Nanobody mutations at the surface of a bacterial cytoplasmic protein

The surface this nanobody covers is mostly helical, formed by a short helix near the start of the target chain and a long one near its end, with a strand and some loop residues alongside. It mixes hydrophobic side chains with polar and charged ones. The target is a bacterial protein described simply as a cytoplasmic protein.

Target sequence: MSGHRDPGLDTLLDLDGQMLFVDPEGGHWVKFIVTRVPASPEKPHGLDYSLTLHGPSGERLVGFDNAHPVGRGRRGEPMDHRHRLQTVKPYAYEDAATLLADFWQAVDAVLKERGAL

Starting nanobody: EVQLLESGGGEVQPGGSLRLSCAASGFLLAMFGMSWYRQAPGKQREWVSTINGYGDTNYAESVKGRFTISRDNAKNTLYLQMSSLRAEDTAVYYCARSLNPILTNPSDSDMDVWGQGTLVTVKP

Predicted structure:
Amino acid sequence: MSGHRDPGLDTLLDLDGQMLFVDPEGGHWVKFIVTRVPASPEKPHGLDYSLTLHGPSGERLVGFDNAHPVGRGRRGEPMDHRHRLQTVKPYAYEDAATLLADFWQAVDAVLKERGAL
Amino acid sequence: EVQLLESGGGEVQPGGSLRLSCAASGFLLAMFGMSWYRQAPGKQREWVSTINGYGDTNYAESVKGRFTISRDNAKNTLYLQMSSLRAEDTAVYYCARSLNPILTNPSDSDMDVWGQGTLVTVKP
Repeated sequence: MSGHRDPGLDTLLDLDGQMLFVDPEGGHWVKFIVTRVPASPEKPHGLDYSLTLHGPSGERLVGFDNAHPVGRGRRGEPMDHRHRLQTVKPYAYEDAATLLADFWQAVDAVLKERGAL
Repeated sequence: EVQLLESGGGEVQPGGSLRLSCAASGFLLAMFGMSWYRQAPGKQREWVSTINGYGDTNYAESVKGRFTISRDNAKNTLYLQMSSLRAEDTAVYYCARSLNPILTNPSDSDMDVWGQGTLVTVKP
């Protein structure tokens, strides 16, 4: 790790452990889990992260994470992916500020679709 | 390590203008909801304005058309441009951060970090 300051990464890491309601009725909430790990081909950014939106039953509505894929994806490639409802897609990680922006954009879209905002 | 520091308060004549600044450290200001609040002597703290993570703005009715909230992401600084100031605008002004960057009409309980405040006095 170089000594270069990255305010977006500092912001992301400071969210670790935060859980907050995101709609006026209190039915939807987000959770942030973010830690540093040794960089690897699967995690070239050196992060373990899980950013999730949940609905009233606790169901995940949005997820951005880099957990190991079920069913053994290609080794040596980044494991970053995103969930929206039942859909799973690869996610091209750029930087922490972009990750957060993409997550909140997805949260906003889902909340609007569900009439929660 | 997360801090908000207001500046730019002072004394001004009625009808005058002031620009308040709120320097953020320890986080990227543009990733959060940012608000100004004010508290006059003997009054409850009241919401003044919000700029959300998307740049959408909202204002209390008492300041609409006179105050403008903005931010400079490169300087990581929030601003409140106040014009046509009146005696009733005399207050300590606070900037505040919300972890939820979507809201444009937050409550006090949505704010997790507050600055120490800067005093604005509009002379009689």

All structures and outcomes here are computed, and none has been checked by experiment. Residues are numbered sequentially along each chain, without an antibody numbering scheme. Each candidate is made by mutating the reference, the best nanobody so far, and is compared with it. The starting design, which meets the target through its three binding loops (CDR1, CDR2 and CDR3), is the first reference.

The first candidate carries Leu99→Thr in CDR3, where the leucine rests against the target's Gln18. The mutation is predicted to destabilize the complex greatly. No reliable binding geometry emerges, so there are no new contacts to inspect. Threonine is shorter and more polar, and may fail to cover the surface that leucine covers.

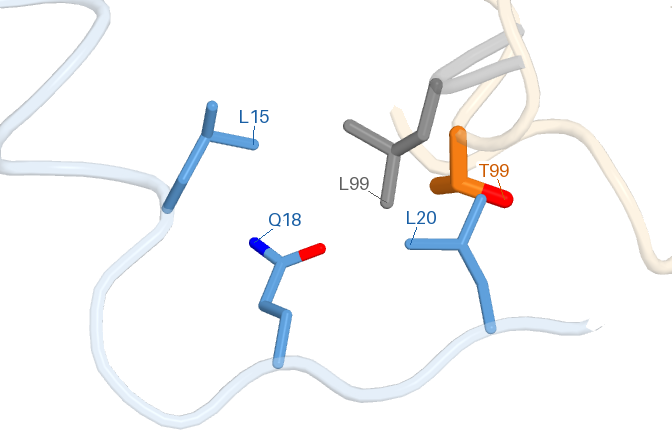
Leu99→Thr, with the old side chain in gray, the new one in orange, and target residues Leu15, Gln18 and Leu20 in blue. Here and below, any dashes link polar atoms that lie close in one sampled model; the description keeps to bonds found in a majority of the models.

Leu99→Trp replaces the same contact with the target's Gln18 by a much larger side chain. Destabilization is predicted, though less than with threonine. The nanobody again cannot be placed with confidence, which suggests that hydrophobic bulk is no substitute for leucine's shape.

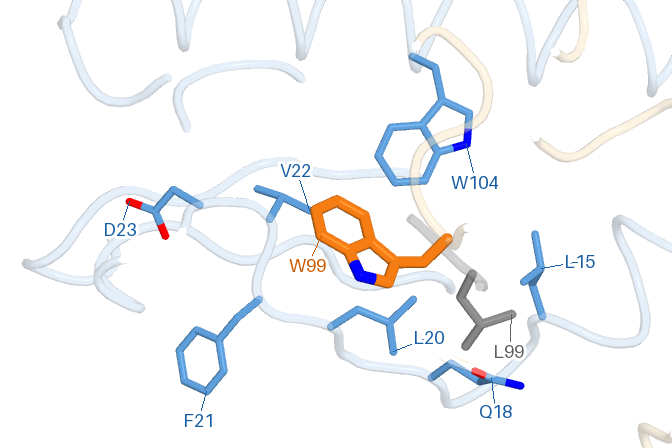
Leu99→Trp among target residues including Leu15, Gln18, Leu20 and Trp104.

Next comes Asn100→Phe, at a CDR3 residue that only grazes the target's Leu20, Phe21, Val22 and Trp104. The predicted complex is far less stable, and its arrangement is uncertain. Light contact need not mean spare room: a phenyl ring may crowd the target's strand, and it lacks asparagine's hydrogen-bonding groups.

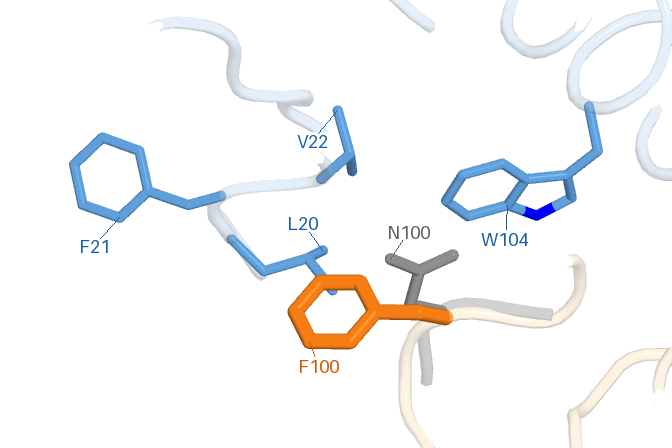
Asn100→Phe overlaid on the reference pose, beside target residues Leu20, Phe21, Val22 and Trp104.

Gly26→His adds a side chain in CDR1, where the glycine brushes the target's Asp14. Predicted stability is essentially unchanged, and the reference keeps its glycine. Histidine makes the same marginal contact, as might be expected at the rim of an interface.

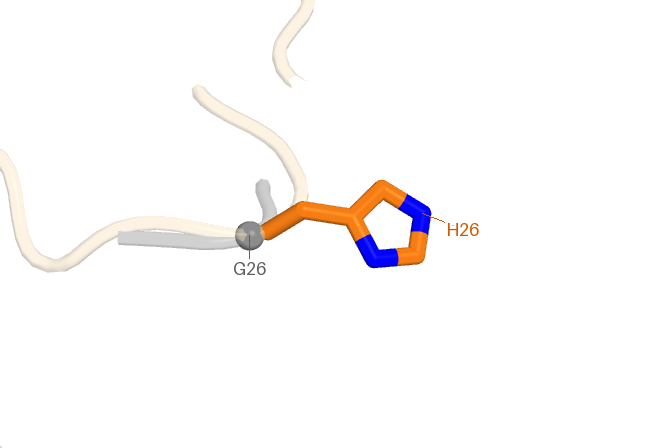
Gly26→His, with no target residue near enough to be drawn.

Also in CDR1, Phe32→Asp exchanges a ring lying against the target's Thr11 for a short acid. This is predicted to destabilize the complex severely. There is no trustworthy pose, but a likely explanation is that packing is lost while a charge is put where water has limited access.

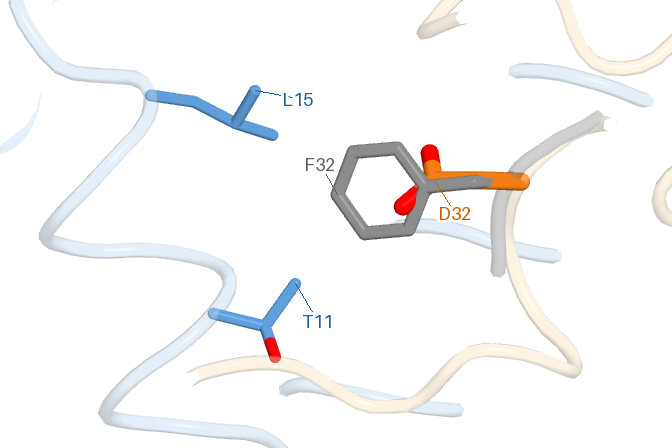
Phe32→Asp overlaid on the reference pose, near target residues Thr11 and Leu15.

Ile102→Phe alters a CDR3 residue that contacts the target's Trp104, Asp108 and Leu117. The mutation is predicted to stabilize the complex, and this candidate becomes the reference. The ring keeps those partners and also reaches the target's Val22, Val107 and Leu111, apparently filling a hydrophobic pocket more completely. Elsewhere, the binder's Phe32 gains contact with target Leu15 and its Arg97 forms a salt bridge with target Asp14, while its Met31 loses contact with target Thr11.

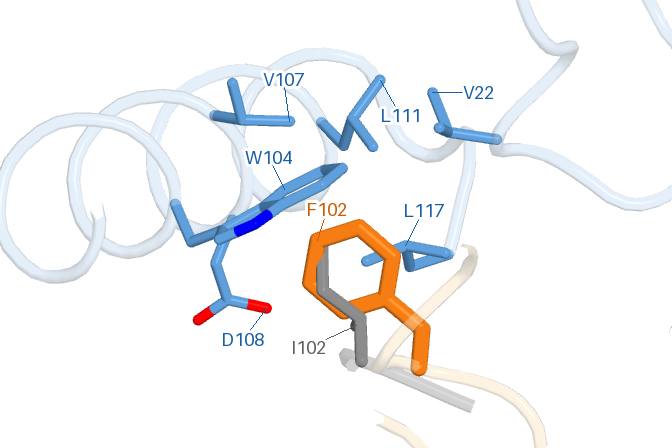
Ile102→Phe with target residues Val22, Trp104, Val107, Asp108, Leu111 and Leu117.

On this background, Leu99→Tyr replaces the leucine that still lies against the target's Gln18. A large loss of stability is predicted, with no dependable placement of the binder. Like tryptophan, tyrosine may be too long and rigid for the space.

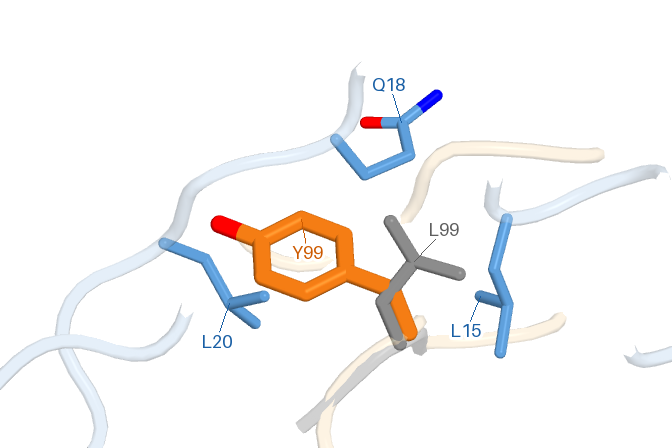
Leu99→Tyr overlaid on the reference pose, near target residues Leu15, Gln18 and Leu20.

The next candidate pairs Phe27→Trp in CDR1 with Leu99→Asp in CDR3, at residues touching the target's Thr11 and Gln18, respectively. Together they are predicted to destabilize the complex heavily, leaving its geometry unresolved. The other results at position 99 make the aspartate a reasonable suspect, but its effect cannot be separated from the tryptophan's.

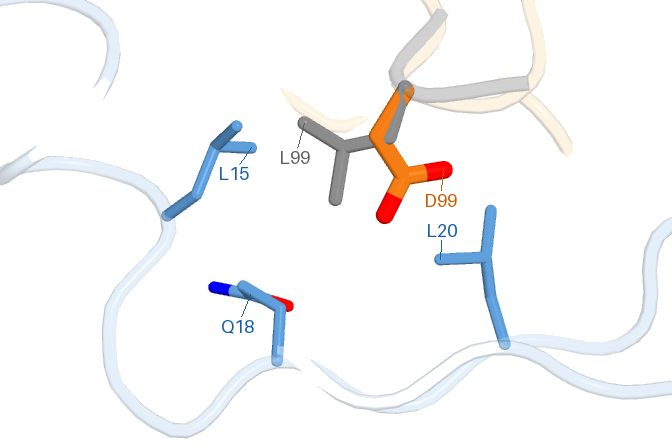
Leu99→Asp overlaid on the reference pose, with target residues Leu15, Gln18 and Leu20.

Arg97→Tyr changes the CDR3 residue that forms the salt bridge with the target's Asp14. The complex is predicted to be much less stable, and no convincing pose is found. Tyrosine cannot supply a positive charge, so loss of the ion pair is a plausible cause, although the arginine may also help shape the loop.

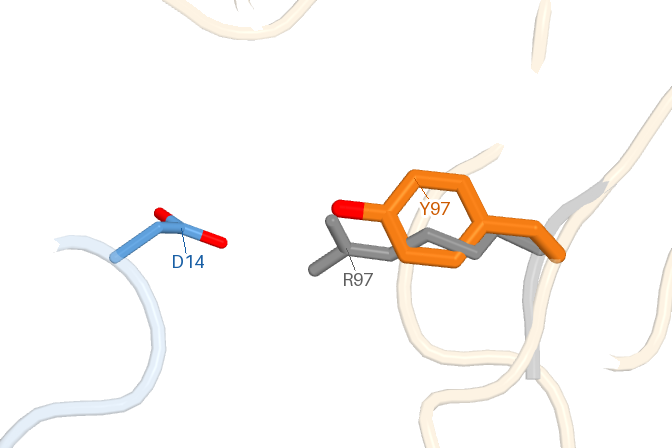
Arg97→Tyr overlaid on the reference pose, beside target residue Asp14.

Met31→Trp enlarges a CDR1 side chain that lies on Ala97, Leu100 and Ala101 of the target's long helix. It is predicted to destabilize the complex. The tryptophan keeps target Ala97 and Leu100, gives up Ala101, and picks up Gly8, Thr11 and Ala96. The binder's Asn100 gains contact with target Val22, but its Leu28 loses target Gly8. The bulky ring may displace its neighbor where flexible methionine fits, so touching more residues need not improve an interface.

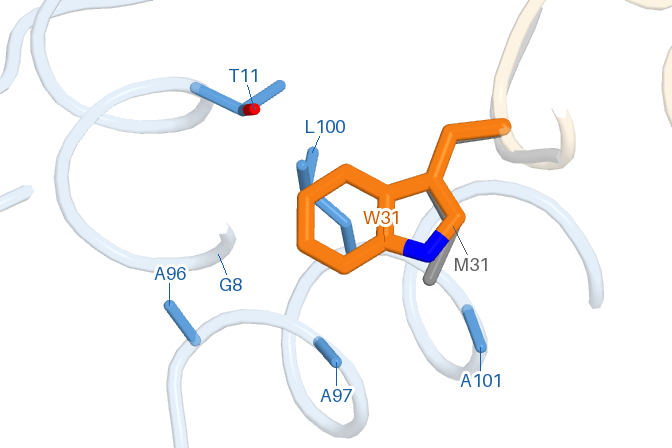
Met31→Trp with target residues Gly8, Thr11, Ala96, Ala97, Leu100 and Ala101.

Leu99→Tyr now appears together with Phe102→His, changing both the contact with the target's Gln18 and the ring in the hydrophobic pocket. The prediction is strong destabilization, without a credible bound structure. Histidine is probably too polar for the pocket, but the tyrosine alone already has a large predicted cost, so this candidate says little about position 102.

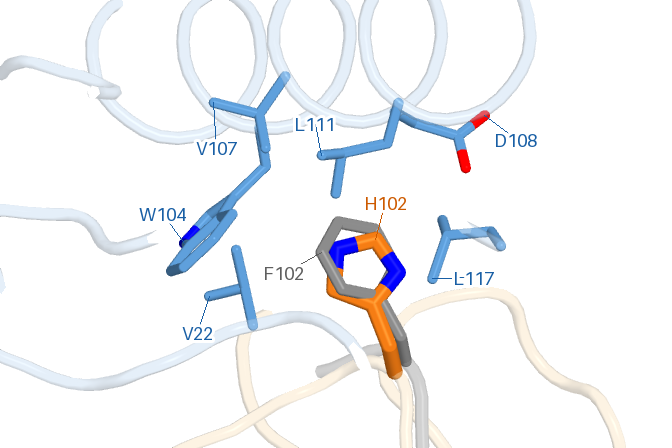
Phe102→His overlaid on the reference pose, among target residues including Val22, Trp104, Val107 and Leu111.

In CDR2, Tyr54→Lys replaces a residue that hydrogen-bonds to the backbone of the target's Trp104. A more stable complex is predicted, and the lysine is carried into the reference. It lies against target Asp108 and forms a salt bridge with it, while the binder's Asn100 settles against target Val22. The new ion pair seems to outweigh both the lost hydrogen bond and the nearby positive charge of the target's Lys112.

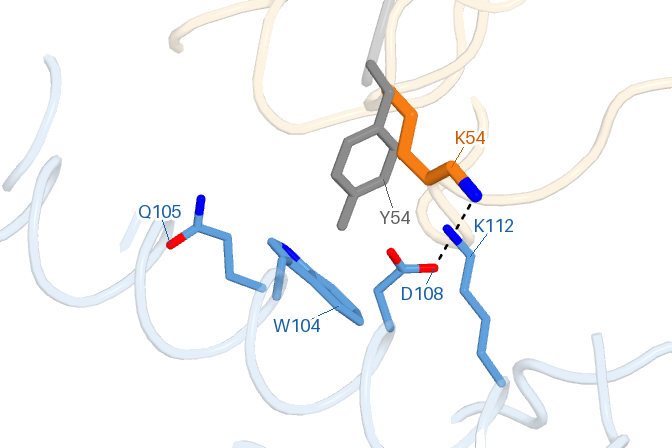
Tyr54→Lys with target residues Trp104, Gln105, Asp108 and Lys112.

Phe102→Glu puts an acid in place of the ring that contacts the target's Val22, Trp104, Val107, Asp108, Leu111 and Leu117. It is predicted to destabilize the complex sharply. The binder's position becomes uncertain, plausibly because burying a carboxylate among hydrophobic residues is costly, especially beside an aspartate.

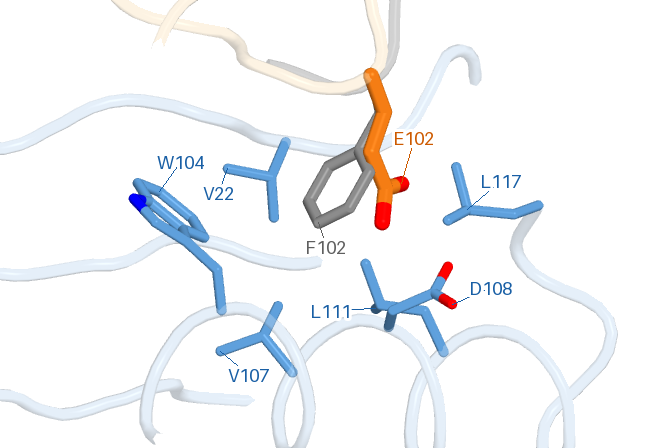
Phe102→Glu overlaid on the reference pose, among target residues including Trp104, Asp108, Leu111 and Leu117.

Gly33→Ser in CDR1 and Gly53→Tyr in CDR2 come together, at positions with no consistent target contact. The pair is predicted to stabilize the complex, and both enter the reference. Tyr53 lies against the target's Trp104 and Asp108 and hydrogen-bonds to the latter, while Ser33 still has no steady partner on the target. The binder's Asn100 loses a hydrogen bond to the backbone of target Phe21. The tyrosine offers the visible explanation, but the serine could help by restraining its loop, and neither is tested alone.

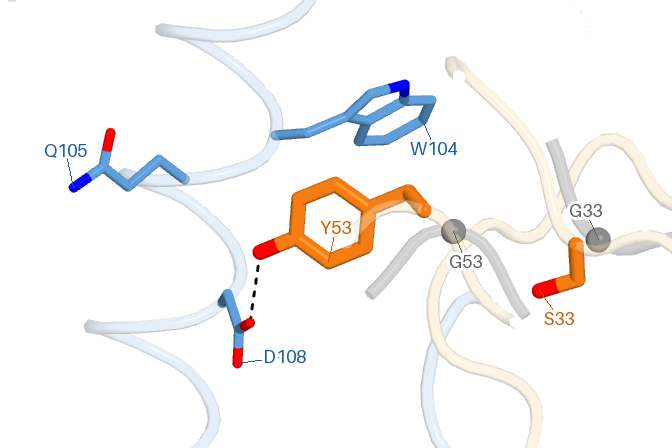
Gly53→Tyr and Gly33→Ser with target residues Trp104, Gln105 and Asp108.

Another double mutation combines Phe32→Leu, at the ring touching the target's Thr11 and Leu15, with Pro106→Phe, at a CDR3 position without lasting target contact. Predicted stability falls. Leu32 retains only target Thr11, and Phe106 finds no regular partner. The binder's Tyr53 trades its contacts with target Asp108 for a hydrogen bond to the backbone of Trp104, and its Asn100 leaves target Val22 and regains the bond to Phe21. Either reduced packing at position 32 or a loop loosened by the loss of proline could be responsible.

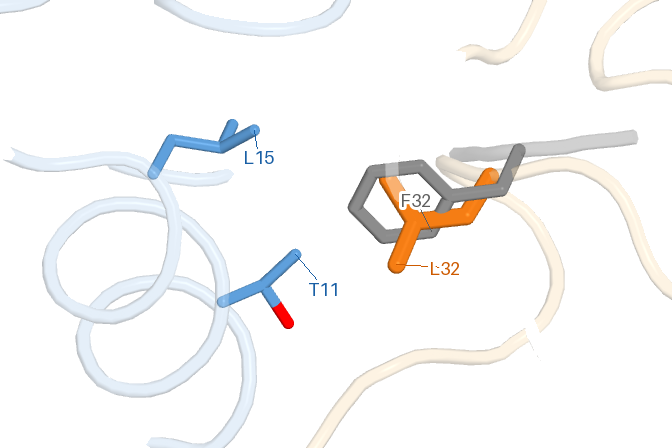
Phe32→Leu beside target residues Thr11 and Leu15.

Phe102→Trp enlarges the ring seated in the pocket around the target's Val107 and Leu111. A large destabilization is predicted. Tryptophan keeps most of the pocket contacts and adds a hydrogen bond to target Asp108, but no longer touches Leu111. Meanwhile the binder's Tyr53 loses its hold on target Asp108, and its Asn100 loses target Val22. The larger ring may sit less deeply and disturb its neighbors.

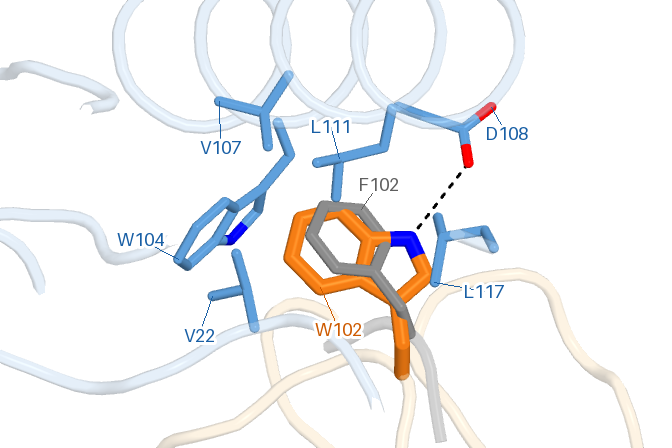
Phe102→Trp with target residues Val22, Trp104, Val107, Asp108, Leu111 and Leu117.

Asn100→Ser with Phe102→Val shrinks two CDR3 side chains, one against the target's Val22 and the other in the pocket. The combination is predicted to destabilize the complex greatly. The nanobody adopts a different pose, with Ser100 on target Leu15 and Val102 on target Gln18. Valine may be too small to anchor the loop, though the serine could also contribute.

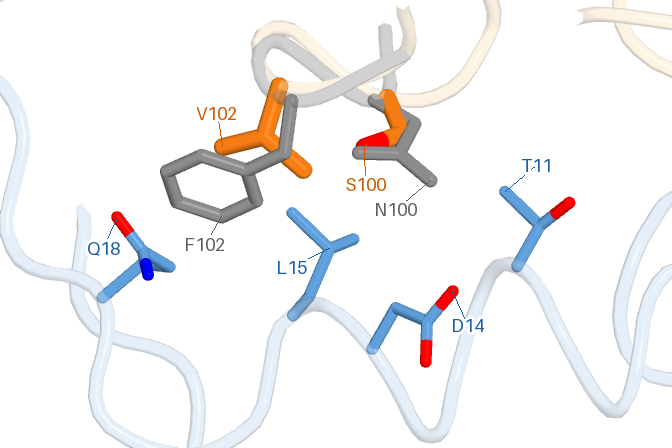
Phe102→Val and Asn100→Ser, with the reference overlaid on the candidate's pose, near target residues Thr11, Asp14, Leu15 and Gln18.

The best design of the series carries Gly33→Ser, Gly53→Tyr, Tyr54→Lys and Ile102→Phe. Its modelled interface is confident, and its complex is predicted to be far more stable than that of the starting nanobody.

Final nanobody: EVQLLESGGGEVQPGGSLRLSCAASGFLLAMFSMSWYRQAPGKQREWVSTINYKGDTNYAESVKGRFTISRDNAKNTLYLQMSSLRAEDTAVYYCARSLNPFLTNPSDSDMDVWGQGTLVTVKP

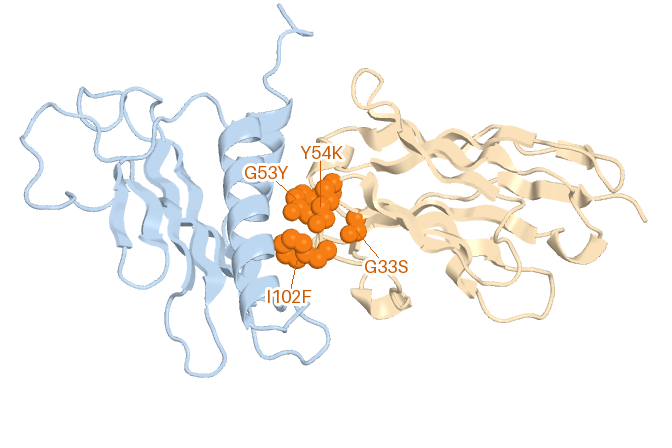
The whole final complex, with the target in pale blue, the binder in pale orange, and side chains that differ from the start as orange spheres.

Against this target, the predictions favor a binder anchored by CDR3 in the pocket formed by the target's Val22, Trp104, Val107, Leu111 and Leu117. Phenylalanine at binder position 102 suits it best among the residues tried, with isoleucine behind and tryptophan and glutamate strongly disfavored. Nearby in the binder, Pro101 rests on target Trp104, position 100 favors asparagine over a bulky ring, and position 99 favors leucine over every replacement tested.

Around that anchor, the predictions favor partners for the target's acids: Arg97 for target Asp14, and Lys54 for target Asp108, which is also met by Tyr53, tested only alongside Ser33. In CDR1 they favor hydrophobic packing, with Leu28 and Phe32 on the short helix and flexible Met31 on the long one, while position 26 tolerates histidine. The changes to avoid are acids at hydrophobic contacts, removal of the positive charge at binder position 97, and oversized rings where a smaller side chain already fits.